# Side-chain chemistry at a minibinder interface with a YlbF family regulator

The site on this YlbF family regulator, from a Clostridiales bacterium, posed a problem of mixed chemistry. Its helices and loops set leucines, methionines and aromatic rings among glutamines and charged groups. A binder had to cover nonpolar surface without depriving the neighbouring polar atoms of hydrogen-bond partners.

Target sequence: MAEDMIEMATQRLAAAIRESEEYILYSSLREAVMSDDTNRALLKEYQKAQTALQMTAMAGKQADEDAVQRFSQLSSLLYLNNEVAQYLLAQLRMQKLAGDVFGRLAAAAGLEFDLPGM

Starting 68-residue minibinder: MNEKDNETIDLIKVLLPKLKRKKKSSSLAAKIEAKILYPQILDLIGILLASDDPEARKEAKKFLKKLQ

Co-folded model of the target and the binder:
Amino acid sequence: MAEDMIEMATQRLAAAIRESEEYILYSSLREAVMSDDTNRALLKEYQKAQTALQMTAMAGKQADEDAVQRFSQLSSLLYLNNEVAQYLLAQLRMQKLAGDVFGRLAAAAGLEFDLPGM
Amino acid sequence: MNEKDNETIDLIKVLLPKLKRKKKSSSLAAKIEAKILYPQILDLIGILLASDDPEARKEAKKFLKKLQ
Repeated sequence: MAEDMIEMATQRLAAAIRESEEYILYSSLREAVMSDDTNRALLKEYQKAQTALQMTAMAGKQADEDAVQRFSQLSSLLYLNNEVAQYLLAQLRMQKLAGDVFGRLAAAAGLEFDLPGM
Repeated sequence: MNEKDNETIDLIKVLLPKLKRKKKSSSLAAKIEAKILYPQILDLIGILLASDDPEARKEAKKFLKKLQ
């Protein structure tokens, strides 16, 4: 069946991604960072500060000075550990890889749809 | 400024205009890309804010204002 073939191809692609140098580095750094309770807690607070800034920008509003200050403070604390900076850069590379894969898949499959206007 | 700081600045200079273009598009794909790009740019700004170089930190503050 076509759905079985697509599922099998999807699993092969996922395996190739997991075998990539980008994924292996990202996975190793994630484990190292996440094994430290302080890094996990700090990263969680940092991500909350990111989300607050993003939600304000999506609403078309200017960021609160307190929100900017908190993001800056958390960034300074978080990136004292160079391994955390390496982890987030590796995550960026993985996100780029995933985006490139999705783009190539869409092109190869002829999935260049015009989406309805918003 | 060290090599990491310069590379981080260069990457922000590439991604920030890309985010601004994606935010103005009505395309669903562009909206999804903007949602992904925003925290990526914030991560880079955050790394730059933590730099030992005061000029790198100054650039980070400029980028943060441009992001708004």

All structures were computer models, and all effects on binding were predicted from them rather than measured.

The binder's second helix made most of the starting interface. Its Leu42 lay against target Gln50, Leu53 and Phe71, while its Asp43 hydrogen-bonded to target Tyr46 and Gln50. Each variant was made from, and compared with, the best binder so far, called the parent sequence. Edited positions always refer to the binder.

## The central helix and the loop before it

For Tyr38Leu with Gln68Ala, the takeaway was that predicted binding improved. In the second helix, Leu38 kept the tyrosine's contacts with target Gln54 and Ala57 and added Met58, plausibly a good partner for an aliphatic side chain. The terminal Ala68 settled against target Lys61 and Gln62, which the glutamine had only grazed. The pose also shifted, and neither edit could be credited alone. Both were carried forward.

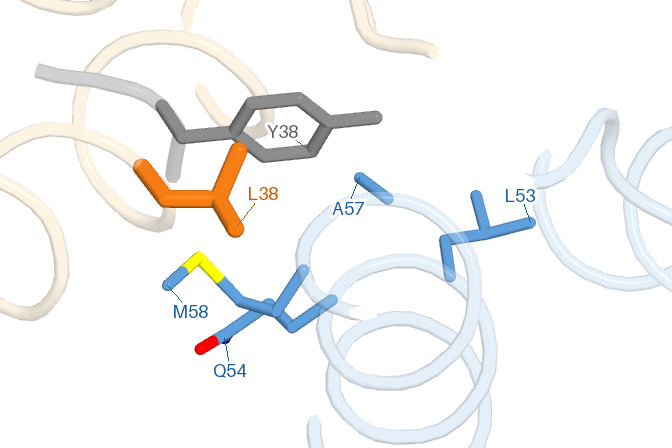
Tyr38Leu, with the old side chain in gray, the new in orange, and target Leu53, Gln54, Ala57 and Met58 in blue. Dashes in these pictures mark polar contacts in a single prediction; the text goes by what most predictions agree on, which may be fewer bonds.

The edits Pro39Gln, Leu42Ser and Leu67Val made the modelled hold on the target far looser. Gln39 and Ser42 both hydrogen-bonded to target Gln50 and Gln54, and Val67, in the third helix, met target Ala57. Serine, however, gave up the leucine's contacts with target Leu53 and Phe71. The new polar bonds probably could not repay that loss of nonpolar burial.

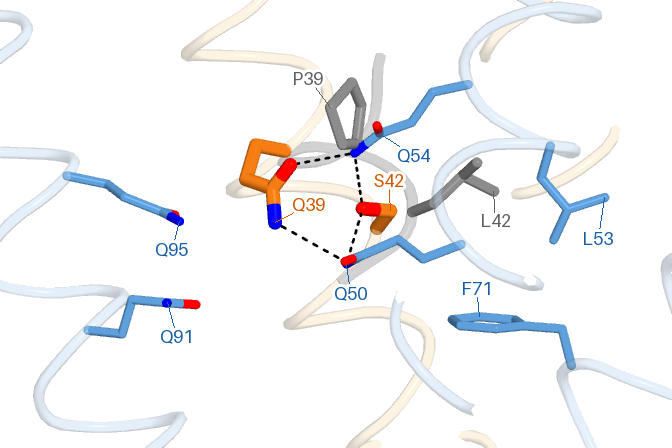
Leu42Ser and Pro39Gln with target Gln50, Leu53, Gln54, Phe71 and Gln95.

Computation for Ser26Gly with Ser27Thr gave tighter binding. Neither loop serine had made steady contact. Gly26 now formed a backbone-to-backbone hydrogen bond with target Leu115, Thr27 rested on target Glu112, and binder Leu28 paired its backbone with target Glu112 and Phe113. Glycine's conformational freedom may have let the two chains align, although the edits were not separated. Both entered the parent sequence.

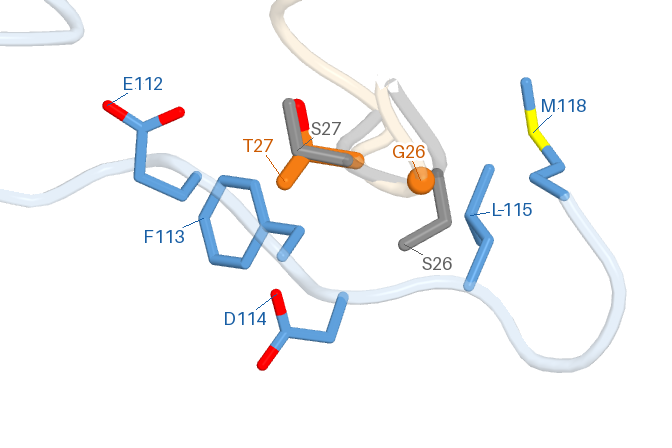
Ser26Gly and Ser27Thr, with the old binder overlaid on the new pose, beside target Glu112, Phe113 and Leu115.

## The face toward target Gln50 and Phe71

In silico, Gly26Lys, Leu42Phe and Asp43Ala together lowered affinity sharply. Lys26 lost the backbone bond to target Leu115, and Ala43 traded hydrogen bonds with target Tyr46 and Gln50 for contact with Leu92. Phe42 reached the same neighbours as leucine, so its bulk bought no new partner. Any of the three edits could have contributed.

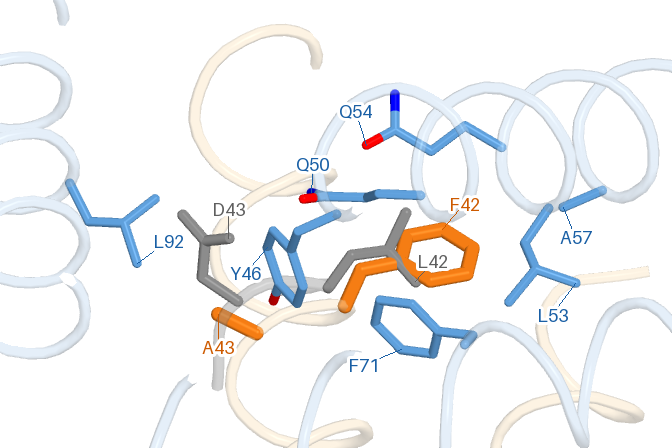
Leu42Phe and Asp43Ala with target Tyr46, Gln50, Leu53, Phe71 and Leu92.

Scoring Leu42Gln with Ile47Val suggested much poorer binding. In the parent sequence, Leu42 covered target Leu53 and Phe71, and Ile47 touched target Tyr79. The variant could not be placed reliably, so its contacts were unknown. A polar amide at position 42 plausibly suited that patch poorly, as serine had seemed to.

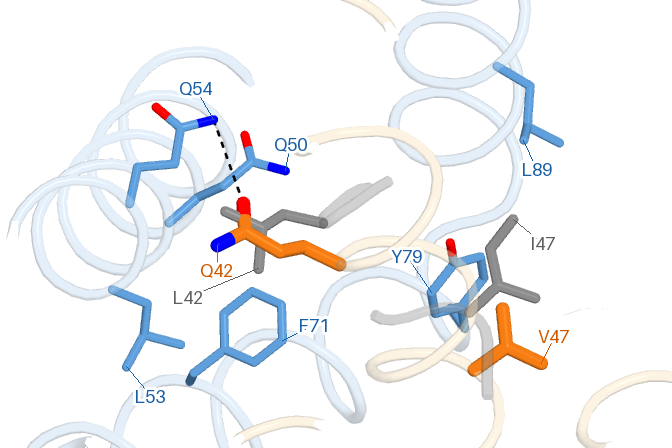
Leu42Gln and Ile47Val with target Leu53, Phe71, Tyr79 and Leu89.

The variant carrying Ser25Pro and Leu42Lys showed far poorer predicted binding. Loop residue Ser25 had only brushed target Met118, whereas Leu42 sat within the interface. Again no trustworthy pose emerged. Burying a charge beside target Leu53 and Phe71 would be costly, though proline might also have distorted the loop.

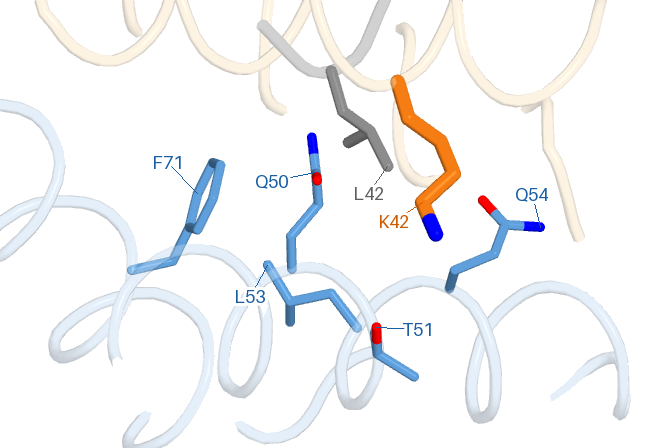
Leu42Lys with target Gln50, Leu53, Gln54 and Phe71.

## The face toward target Leu92 and Phe102

For Glu3Lys with Gln40Ile, predicted binding held steady. Position 3, in the first helix, had no lasting contact in either form. Ile40 lost a hydrogen bond to the backbone of target Gln95, stayed against Gln95 and Lys96, and added Leu92. The extra nonpolar contact may have offset lost hydrogen bonds, including some in the binder's loop. Neither edit was kept.

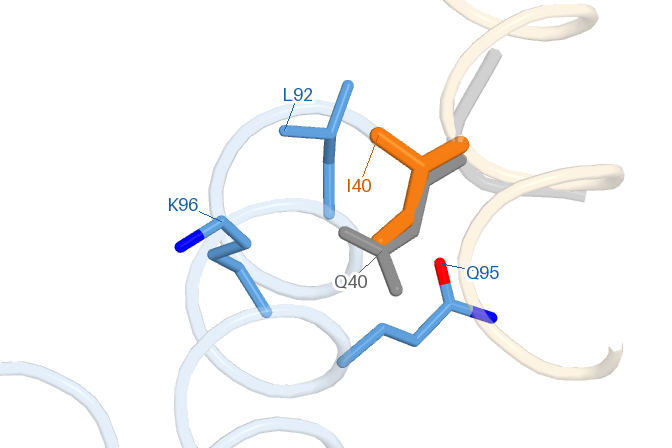
Gln40Ile with target Leu92, Gln95 and Lys96.

The effect of Ile32Leu with Gln40Asn was a looser computed hold. Leu32 no longer engaged target Phe102, and the shorter Asn40 touched target Leu92 instead of Gln95 and Lys96. Several loop contacts also disappeared. Both edits preserved chemical class, which suggested that shape and reach mattered.

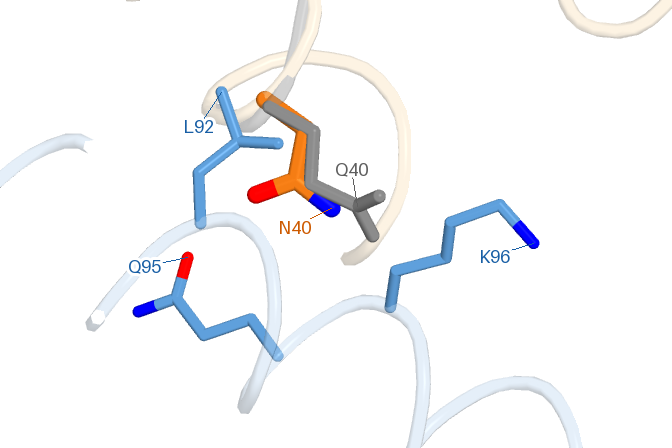
Gln40Asn with target Leu92, Gln95 and Lys96.

For Pro39Val, Asp43Asn and Ala68Leu, computed binding was much weaker. Val39 still touched target Gln54, Asn43 retained the bonds to target Tyr46 and Gln50, and Leu68 moved from target Lys61 and Gln62 to Leu53, Ala57 and Ala63. These local contacts did not explain so large a decline, although the distant backbone pairing with the target loop was lost.

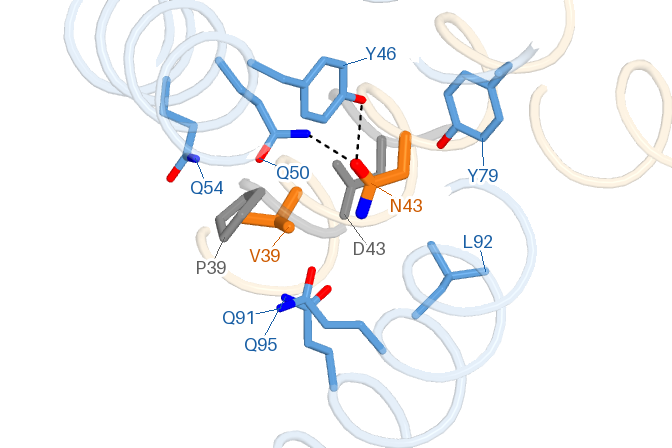
Asp43Asn and Pro39Val with target Tyr46, Gln50, Gln54, Tyr79 and Leu92.

In silico, Leu28Met, Ile32Val and Asp43Ala greatly reduced affinity. Met28 lay against target Leu115 and Met118 without the backbone bonds to Glu112 and Phe113. Val32 lost target Phe102, and Ala43 could not reproduce the aspartate's hydrogen bonds. Simultaneous losses along the second helix probably added up.

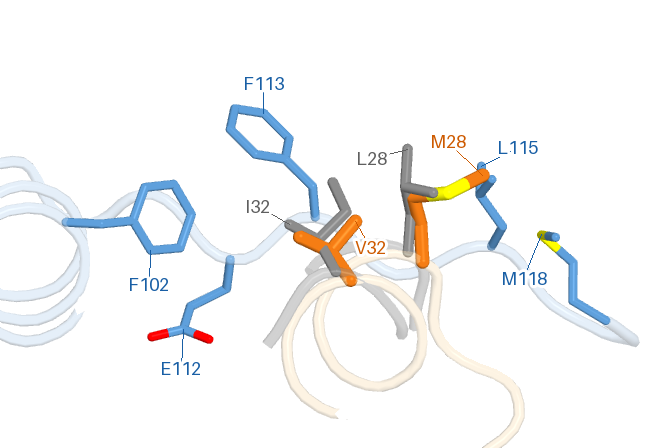
Leu28Met and Ile32Val with target Phe102, Glu112, Phe113, Leu115 and Met118.

Scoring Glu33Asp with Leu44Phe pointed to far poorer binding. Asp33 left target Phe102 and Gly103 to bond with the backbone of Gly117, and the backbone pairing at binder positions 26 and 28 vanished. Phe44 touched target Leu92, as leucine had. Either the shorter acid or the bulkier ring might have disturbed how the helix sat.

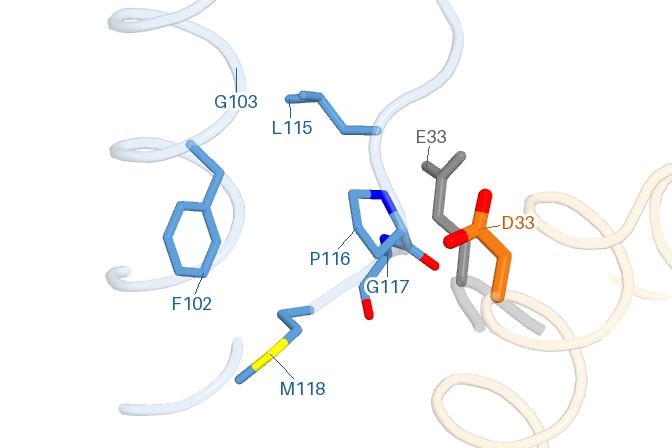
Glu33Asp with target Phe102, Gly103, Leu115 and Gly117.

## The glutamine-rich middle of the site

The variant combining Pro39Arg, Asp43Gln and Leu49Phe showed better predicted binding. Proline had simply touched target Gln54, whereas Arg39 lay along Gln50 and hydrogen-bonded to Thr51 and Gln54. Gln43 switched from target Tyr46 and Gln50 to a bond with Gln91 and contact with Leu92. Phe49 kept target Phe71 and Ser72 and added a backbone hydrogen bond to Ser76. Long polar side chains appeared to suit this amide-rich surface, but no edit was isolated. All three joined the parent sequence.

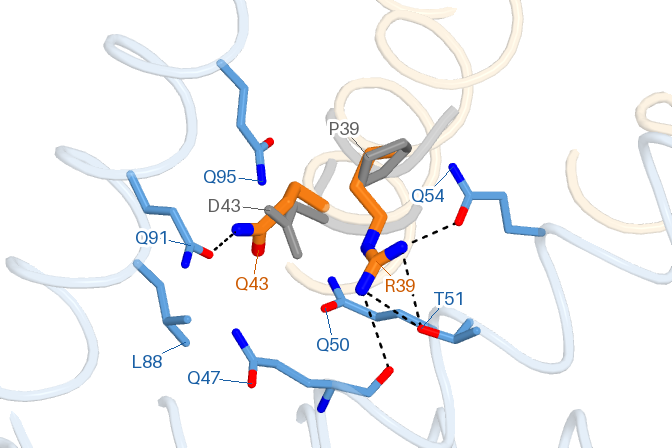
Asp43Gln and Pro39Arg with target Gln50, Thr51, Gln54 and Gln91.

With Arg39Glu, Gln40Ser and Ala50Leu, predicted binding deteriorated greatly. Glu39 lost the hydrogen bonds to target Thr51 and Gln54, and Ser40 lost contact with target Leu92 and Lys96. Both bonded to target Gln95 instead. Leu50 added target Ser76 to the existing Tyr79 contact, while backbone bonds to the target loop broke. A carboxylate cannot donate hydrogen bonds as arginine does, which may explain part of the decline.

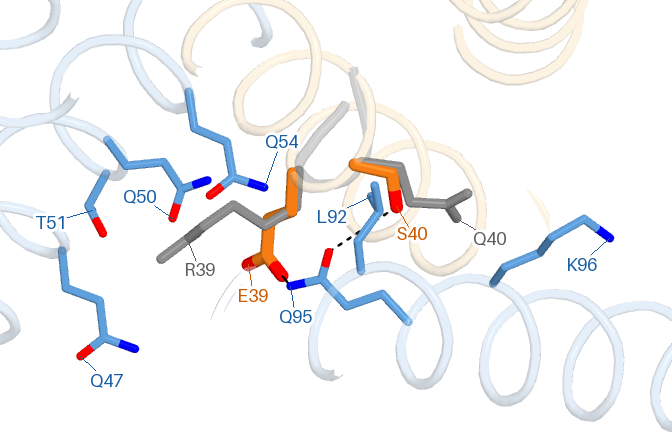
Arg39Glu and Gln40Ser with target Thr51, Gln54, Leu92, Gln95 and Lys96.

## The ends of the central helix

Leu28Phe with Glu33Met left the modelled hold neither tighter nor looser. Phe28 lost steady contact with target Glu112, Phe113 and Leu115, while Met33 remained on target Phe102. Binder Gln43 gained a bond to target Gln50, but the contacts did not clearly explain the tolerance. The parent sequence was retained.

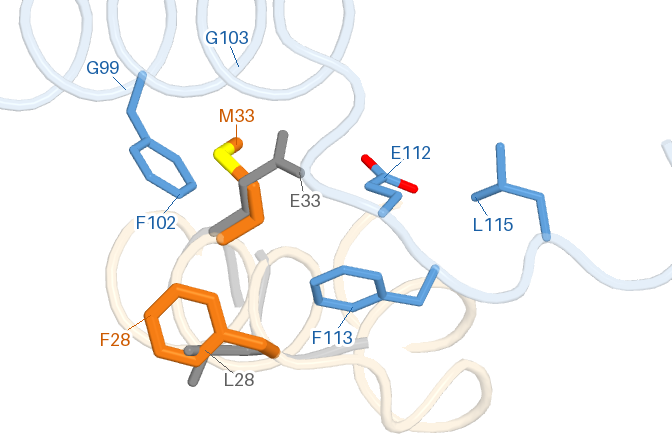
Leu28Phe and Glu33Met with target Phe102, Glu112, Phe113 and Leu115.

Computation for Lys31Met with Ile47Phe returned essentially unaltered binding. Position 31 only skimmed target Met58 and Leu115 in either form, which probably made its chemistry unimportant. Phe47 kept target Tyr79 but lost Leu89, and binder Lys61 gained a salt bridge to target Glu65. The edits were not adopted.

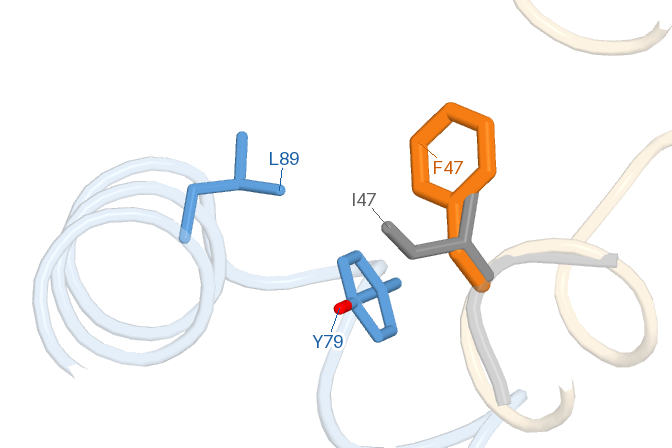
Ile47Phe with target Tyr79 and Leu89.

In silico, Ile9Val, Leu28Phe and Ile32Val did not appreciably alter affinity. Position 9, in the first helix, made no steady contact. This time Phe28 preserved the backbone bonds to target Glu112 and Phe113, and Val32 still reached target Phe102. Valine was therefore tolerable here, despite its presence in an earlier, much poorer variant. The parent sequence stood.

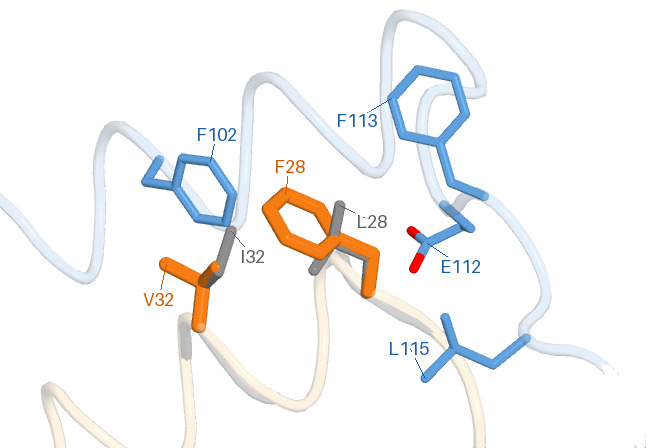
Leu28Phe and Ile32Val with target Phe102, Glu112, Phe113 and Leu115.

## The surface around target Gln54 and Gln91

Scoring Thr27Met, Leu38Phe and Lys65Arg suggested poorer binding. Met27 added target Asp114 to its Glu112 contact, Phe38 exchanged target Met58 for Leu53, and Arg65 kept a backbone bond to target Gln62. Binder Lys23 lost its bond to target Ala57, as did binder Leu28 and Ala29 to target Glu112. The larger side chains may have displaced their neighbours.

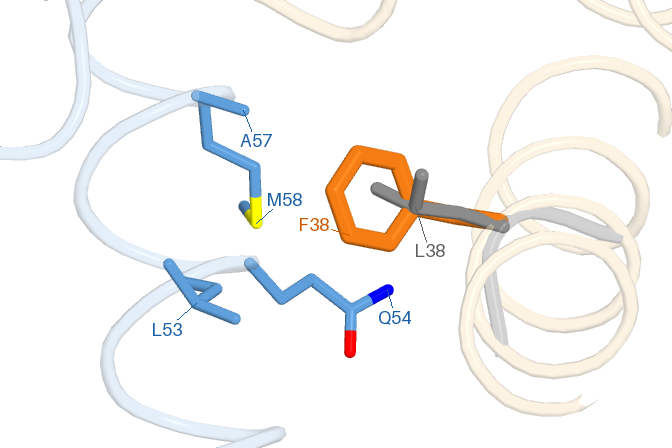
Leu38Phe with target Leu53, Gln54, Ala57 and Met58.

The variant with Glu33Asp and Gln43Gly showed about the same predicted binding and was not kept. Asp33 stayed on target Phe102, while Gly43 gave up the bond to target Gln91 and most contact with Leu92. The glutamine thus seemed dispensable. Tolerance of Asp33 also cast suspicion on Leu44Phe in the earlier pairing, although the parent sequence had since changed.

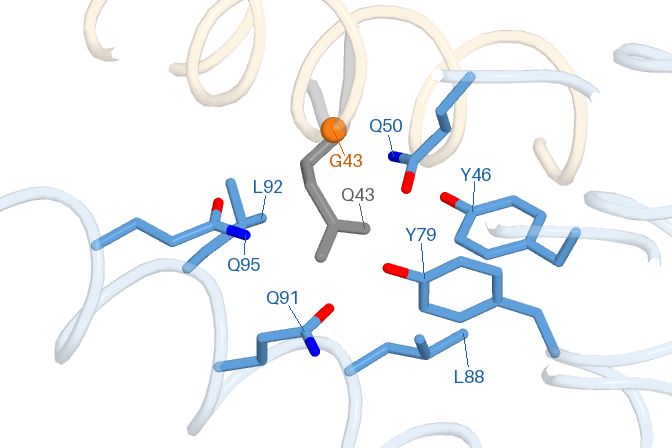
Gln43Gly with target Tyr46, Gln50, Tyr79, Gln91 and Leu92.

For Glu33Val, Arg39Gln and Leu67Ile, expected binding held steady. Val33 remained against target Phe102, and Ile67 made fuller contact with target Ala57. Gln39 lost the arginine's bonds to target Thr51 and Gln54, so these were either inessential or compensated elsewhere. The edits were not carried forward.

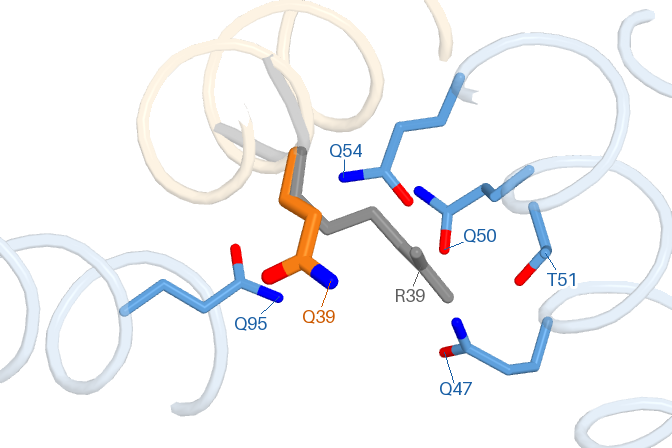
Arg39Gln with target Gln50, Thr51, Gln54 and Gln95.

## The whole interface

The best design combined Ser26Gly, Ser27Thr, Tyr38Leu, Pro39Arg, Asp43Gln, Leu49Phe and Gln68Ala, and its predicted binding was far better than that of the starting design.

Final sequence: MNEKDNETIDLIKVLLPKLKRKKKSGTLAAKIEAKILLRQILQLIGILFASDDPEARKEAKKFLKKLA

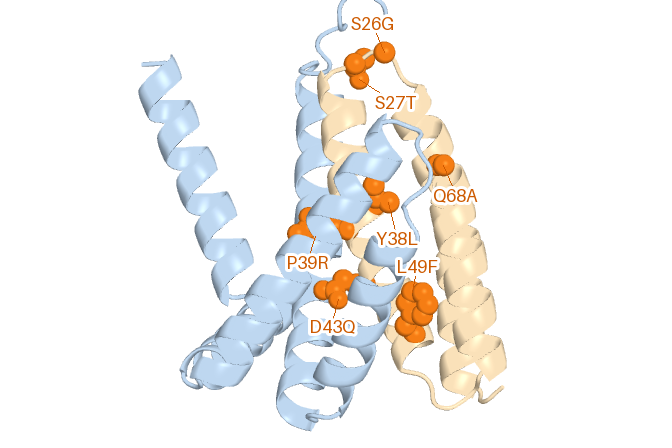
The final complex, with the target in pale blue, the binder in pale orange, and side chains that differ from the start as orange spheres.

The predictions favored a binder whose second helix laid nonpolar side chains across the target: Leu38 on target Ala57 and Met58, Leu42 on target Leu53 and Phe71, Leu44 on target Leu92, and Phe49 on target Phe71. They also favored glycine and threonine at binder positions 26 and 27, accompanied by backbone pairing with target Glu112, Phe113 and Leu115.

Long hydrogen-bond donors at binder positions 39 and 43 appeared to suit the target's glutamines, though neither proved indispensable. Position 40 accepted glutamine or isoleucine, positions 28, 32 and 47 accepted some nonpolar alternatives, and position 33 tolerated varied side chains that stayed on target Phe102.

The predictions disfavored variants with short polar residues at binder position 40, glutamate at 39, or phenylalanine at 38 or 44, although each came with other edits. The most consistent warning concerned binder Leu42: every variant that replaced it, whether with a polar, charged or aromatic residue, was predicted to bind far worse.